Biochemist: A glutamate on a helix of FlhD, the flagellar transcriptional regulator from Ralstonia pickettii, sits where this nanobody's CDR1 and CDR2 loops meet.

The target sequence is: MDTQDIVSEISELNLTYLMLAQQMLAKDRDAALFRLGISEELADILLTMSPAQIVKLASTNMMLCRFRFDDHAILGLVTQPHRDKGLQQSQMSILLARQAVEQIS

The starting nanobody is: ELQLVESGGGLVQAGGSLTVSCAASGFVKSIPYSGWSRQAPGKERELVAAITRRGFAMYADTVKGRFTISRDNAKNTLYLQMNSLKPEDTAMYYCAKFASEDLELVEYWGQGTQVTVSG

Here is the predicted structure of the unmutated complex.
């Protein structure tokens, strides 16, 4: 993959993510907080950003999205040999539902 | 190097409609998103609409519901359809394209097209 293609793909994904996040927060704030996994403080910032600010943030070389999973246990469930996919899916849902939202103090 | 030429501006009565367009020429690797900015005399430039390569669009609150951004990839042309125009929409309208160059996004814009709303 060409380096220019990667920068373009990252930027487009970032902008699409930020647009979606703003829309979700405007429509149903509580549902958006749960689905995005972000703090209330960050959500308030995203809601107030102008289109120019959103585009500027999206135009970085860095992915703004990151894995919501930060535990080997969650990734281990997905990568284990599958004898019972239903059980694995249930364990995954339980772990994600218990995941704490990072607080900014 | 990407070159952008805006057209379609003019004088229109308040409440009227106008569509401006932006033709792109030159060589670039890719353009993940494009937009329209405007600048009225004595004001800062304002991005009023943007659209991704895949078609997701956003708008400034001041134009939401009245303006529509779109593109025709076959003609390499970006459009801004402006309805229910108000005198405060009077501005020079600039096409902006964000092109991938040397591990960065570079913003290109043209010389603009004047939209004047009287009323």
């Amino acid at each position: 993959m060409d380096t220019q293609d990667i920068v373009s793909e990252i930027s487009e994904l970032n902008l699409t993510y930020l647009m979606l996040a703003q829309q979700m927060l405007a429509k149903d704030r509580d549902a958006a907080l749960f689905r995005l996994g972000i703090s209330e403080e960050l959500a308030d910032i995203l809601l107030t950003m102008s289109p120019a600010q959103i585009v500027k943030l999206a135009s970085t070389n860095m992915m703004l999205c990151r894995f919501r999973f930060d535990d080997h246990a969650i990734l281990g469930l997905v990568t284990q040999p599958h004898r019972d996919k239903g059980l694995q899916q249930s364990q995954m849902s339980i772990l994600l539902a218990r995941q704490a939202v990072e607080q900014i103090s | 190097e990407l070159q952008l030429v805006e057209s379609g501006g003019g004088l229109v009565q308040a409440g009227g409609s106008l569509t401006v367009s932006c033709a792109a020429s030159g060589f670039v690797k890719s353009i993940p998103y494009s937009g329209w900015s405007r600048q009225a005399p004595g004001k800062e430039r304002e991005l009023v609409a943007a659209i991704t390569r895949r078609g997701f669009a956003m708008y400034a609150d001041t134009v939401k519901g009245r303006f529509t951004i779109s593109r025709d990839n076959a003609k390499n042309t970006l459009y801004l359809q402006m309805n229910s125009l108000k005198p405060e929409d009077t501005a020079m309208y600039y096409c902006a394209k964000f092109a991938s160059e040397d591990l960065e996004l570079v913003e290109y814009w043209g010389q603009g097209t004047q939209v004047t709303v009287s009323g």

What surrounds that glutamate?

Structural biologist: All structures and binding effects here are computed predictions, not experimental measurements. Numbering is sequential along each chain and follows no antibody scheme. The glutamate is target E12, which forms a salt bridge with binder R53 and touches binder P32, Y33 and T52. On one side lie the target's acidic D2, D5 and E9. On the other, its L15, M19, P51, I54 and V55 form a hydrophobic patch.

Biochemist: Each trial starts from the best design so far, the parent sequence. What comes of S to R at position 30, R to G at 54, M to L at 58 and L to T at 103?

Structural biologist: The modelled interface is about as good as before, so the parent sequence stays. In CDR1, R30 trades a hydrogen bond to target S8 for salt bridges with D5 and E9. In CDR2, G54 keeps the backbone hydrogen bond to target E12, and L58 covers the same hydrophobic residues as methionine. In CDR3, T103 loses contact with target T3. Gains and losses may cancel.

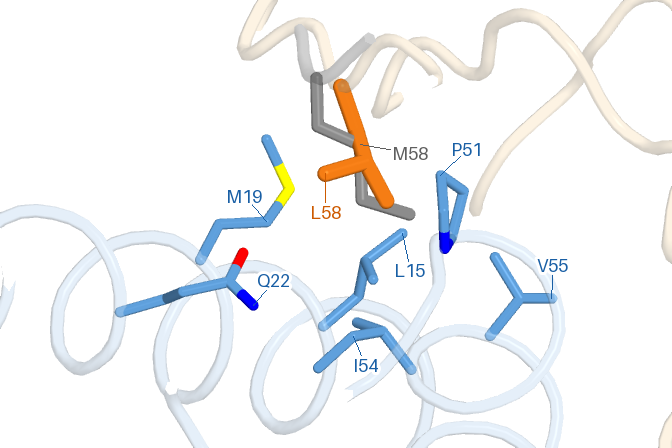
M to L at position 58 near target M19, P51 and I54, with the old side chain gray, the new one orange and target residues blue. Only one of the repeated predictions is pictured each time, with dashes for its possible hydrogen bonds; the text follows the consensus of the predictions, so the two can differ.

Biochemist: What about Y to F at position 33, S to Y at 100, D to G at 102 and E to D at 104?

Structural biologist: That design is predicted to bind worse and is set aside. Its pose is too uncertain to read new contacts. F33 lacks the hydroxyl with which Y33 presumably bonds to target S59, and glycine may loosen CDR3, but no replacement can be singled out.

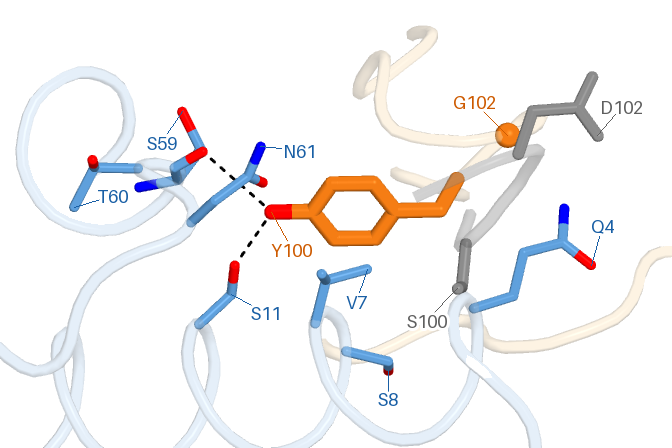
S to Y at position 100 and D to G at 102, with target Q4, V7, S11 and S59.

Biochemist: And P to H at position 32, R to H at 53, M to I at 58 and E to Q at 101?

Structural biologist: The modelled interface deteriorates sharply, and no reliable pose emerges. In the parent sequence, which stays, P32 rests against target S8 and E12, while R53 pairs with E9 and E12. Histidine is shorter than arginine and mostly neutral, so lost charge pairing is one plausible cause.

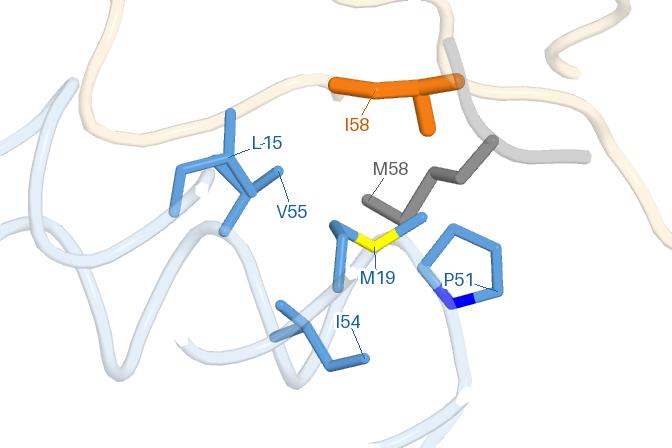
M to I at position 58, with target M19, P51 and I54.

Biochemist: How do K to R at position 29 and L to F at 105 fare?

Structural biologist: Predicted binding is essentially unchanged, and the pair is not adopted. Binder R29 keeps the salt bridge to target D2 and adds D5, but leaves Q4. In CDR3, F105 stays against target S59 and touches V55 instead of S11.

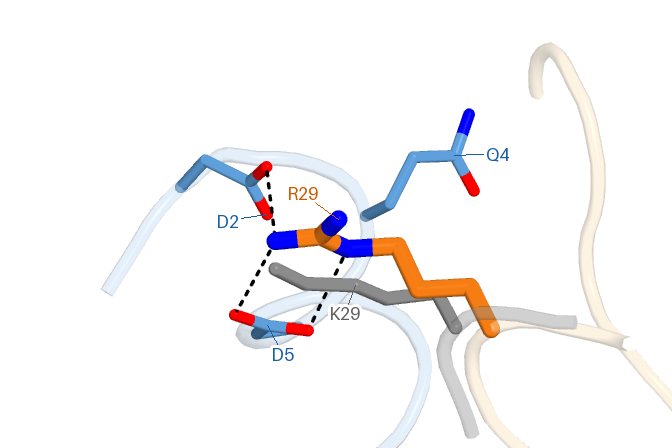
K to R at position 29, with target D2, Q4 and D5.

Biochemist: What happens with T to W at position 52, R to H at 54, F to K at 56 and S to L at 100?

Structural biologist: This variant is predicted to bind far worse and is dropped. It cannot be placed with confidence, so only the old contacts offer clues. Binder T52 fits against target E12, L15 and M19, where tryptophan may be too bulky. Binder F56 lies on target T16 and M19, a surface that probably suits a ring better than a charge.

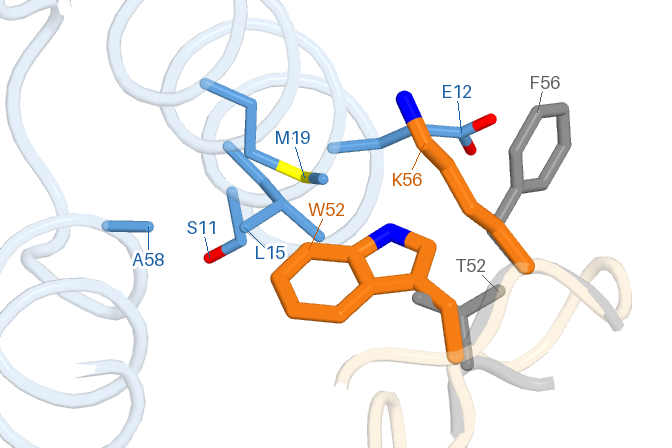
T to W at position 52 and F to K at 56 near target E12, L15 and M19, with the old binder laid onto the new pose.

Biochemist: And R to N at position 54, A to T at 57, S to Q at 100 and L to N at 105?

Structural biologist: The modelled interface deteriorates greatly, leaving the parent sequence in place. The new contacts are uncertain. Binder L105 lies against target S11 and S59, and polar asparagine may replace that packing poorly, though the other replacements could matter as much.

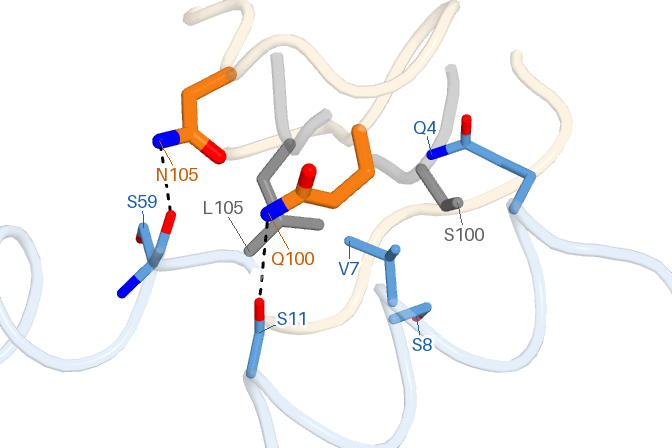
S to Q at position 100 and L to N at 105, with target Q4, S11 and S59.

Biochemist: What about K to R at position 29, S to Y at 100, D to N at 102 and L to F at 105?

Structural biologist: The modelled interface improves slightly, and this becomes the parent sequence. Where binder S100 bonds only to the backbone of target Q4, Y100 also lies along V7 and S8 and hydrogen-bonds to S11 and the backbone of S59 and T60. R29 and N102 behave much like their predecessors, F105 retains contact with target S59, and Y33 loses its bond there. Tyrosine's reach may help, but it is not isolated here, and it also appears in an earlier unfavorable combination.

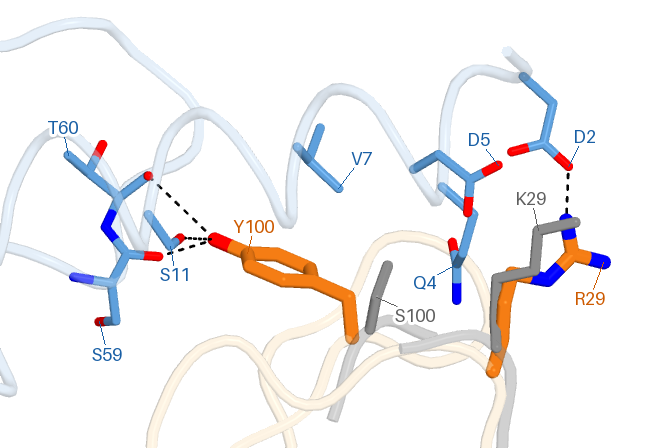
S to Y at position 100 and K to R at 29, with target D2, Q4, V7, S11, S59 and T60.

Biochemist: What does Y to F at position 100 do alone?

Structural biologist: The nanobody is predicted to bind much worse, so tyrosine stays. No dependable pose remains. Only the hydroxyl is removed, which suggests that this parent sequence relies on its hydrogen bonding around target S11, S59 and T60.

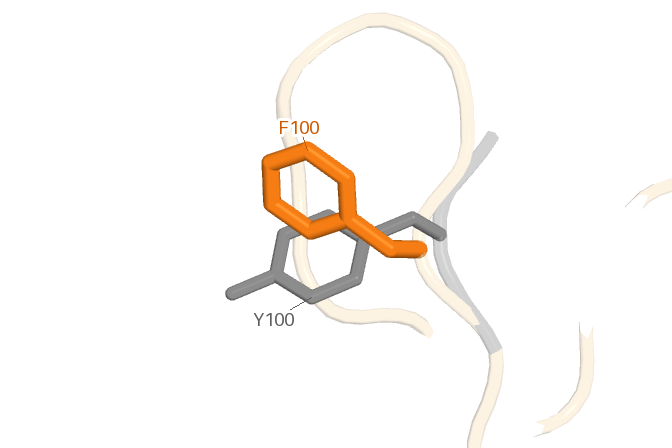
Y to F at position 100, with the old binder laid onto the new pose and no target residue near enough to draw.

Biochemist: And S to N at position 30?

Structural biologist: The modelled interface holds roughly level, and the parent sequence is retained. Binder N30 hydrogen-bonds to target D5 instead of S8, while still touching S8. A few contacts elsewhere slip, including the bond from binder Y100 to target T60.

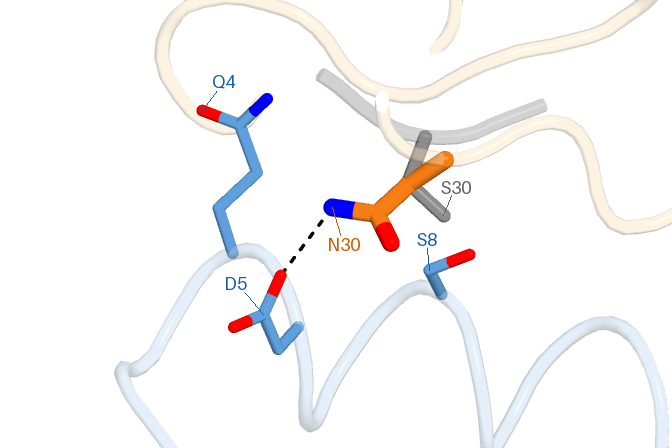
S to N at position 30, with target Q4, D5 and S8.

Biochemist: How about R to S at position 29, P to R at 32, M to I at 58 and F to N at 105?

Structural biologist: Predicted binding is far worse, and none is kept. Without a trustworthy pose, the causes are guesses. Serine cannot replace R29's salt bridge to target D2, arginine may crowd P32's place against target S8, S11 and E12, and packing at binder positions 58 and 105 may suffer.

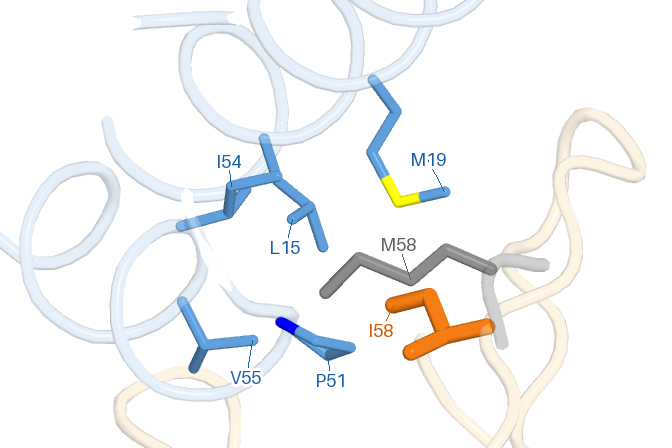
M to I at position 58, with target L15, M19, P51, I54 and V55.

Biochemist: What follows from T to S at position 52?

Structural biologist: The modelled interface deteriorates severely, so threonine remains. Binder T52 sits against target E12 and L15, whereas the serine variant has no clear placement. The missing methyl group probably fills a small space at the edge of the hydrophobic patch, or steadies CDR2.

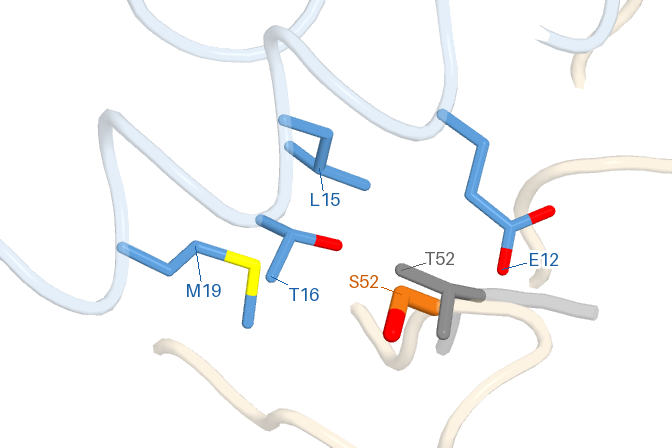
T to S at position 52, with target E12, L15, T16 and M19.

Biochemist: And S to T at position 30?

Structural biologist: It is predicted to bind worse and is not carried forward. Binder T30 touches target S8 without serine's hydrogen bond, and neighboring R29 loses its hold on target D2 and Q4. Branching near the backbone may shift CDR1, outweighing some new CDR3 contacts.

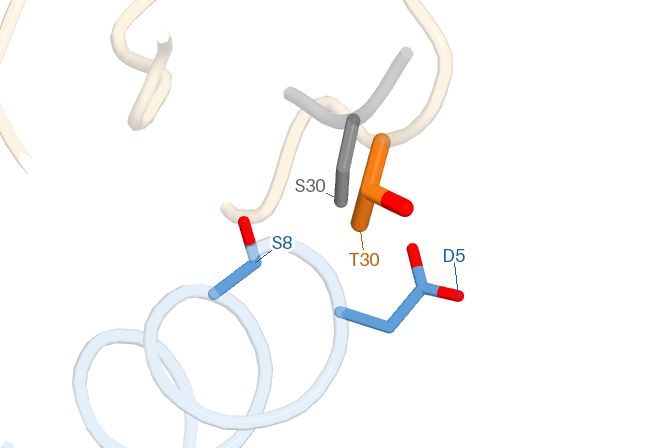
S to T at position 30, with target D5 and S8.

Biochemist: What about S to N at position 30 together with I to V at 31?

Structural biologist: The modelled interface improves, giving a new parent sequence. Binder N30 again bonds to target D5, while V31 only grazes S8, where isoleucine has no steady contact. Binder Y33 regains its bond to target S59, and Y100 loses its bonds to Q4 and S11. Since N30 alone changes little, V31 appears to make the difference, at least alongside it. Its own contacts do not explain why, though it may let the loop settle differently.

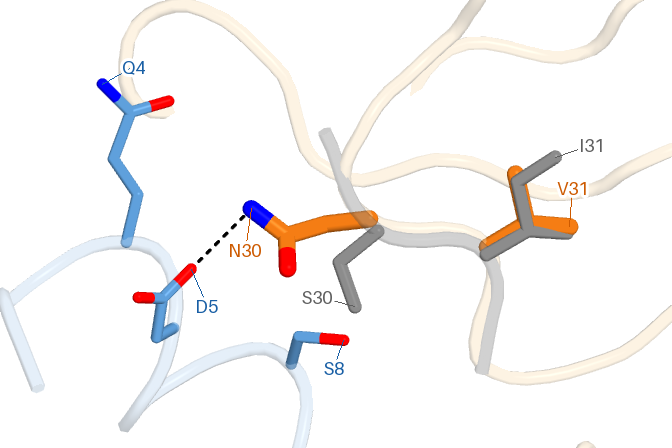
S to N at position 30 and I to V at 31, with target Q4, D5 and S8.

Biochemist: What does Y to F at position 100 do in this parent sequence?

Structural biologist: Here the design is predicted to bind better, and the replacement is kept. Either ring rests on target Q4 and V7. Elsewhere, binder N30 gains a hydrogen bond to target S8, T52 reaches target M19, and L103 makes a backbone bond to target Q4. Tyrosine shows no hydrogen bonds in this background, so its hydroxyl is probably dispensable, which could explain the reversal.

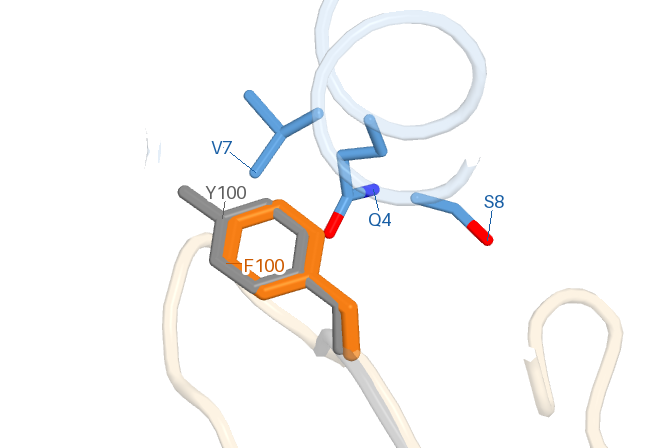
Y to F at position 100, with target Q4, V7 and S8.

Biochemist: Which design comes out best overall?

Structural biologist: That one, carrying R29, N30, V31, F100, N102 and F105. It is predicted to bind far better than the start, with moderate confidence in the interface.

Its sequence is: ELQLVESGGGLVQAGGSLTVSCAASGFVRNVPYSGWSRQAPGKERELVAAITRRGFAMYADTVKGRFTISRDNAKNTLYLQMNSLKPEDTAMYYCAKFAFENLEFVEYWGQGTQVTVSG

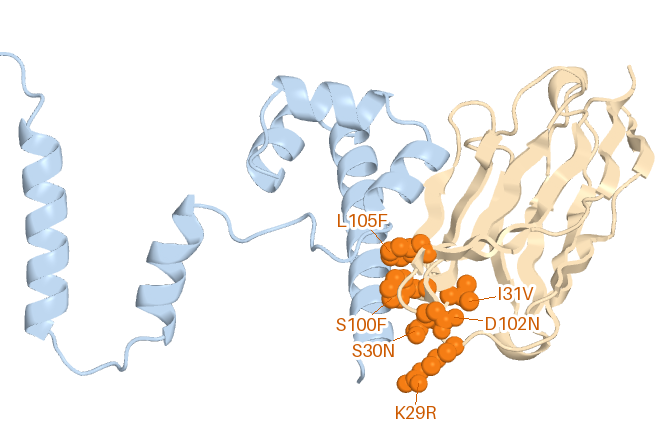
The whole final complex, with the target pale blue, the binder pale orange and side chains that differ from the start as orange spheres.

Biochemist: So what does this target want from a binder?

Structural biologist: The predictions favor positive charge along the acidic helix, with binder R53 and R54 facing target E9 and E12 and R29 facing D5, although glycine at 54 is tolerated in one combination. They favor threonine at binder position 52 and hydrophobic cover from Y33, L47, F56, M58 and F98 over the target's L15, M19, P51 and V55. Binder position 30 suits a polar side chain that can bond to target D5 or S8, with valine beside it. Position 100 suits an aromatic ring against target V7, with a hydroxyl apparently useful only when it finds partners.

They argue most directly against serine at 52 and threonine at 30. More tentatively, because those replacements come in groups, they disfavor bulk at 32 or 52, loss of arginine at 53, and polar side chains at 56 or 105.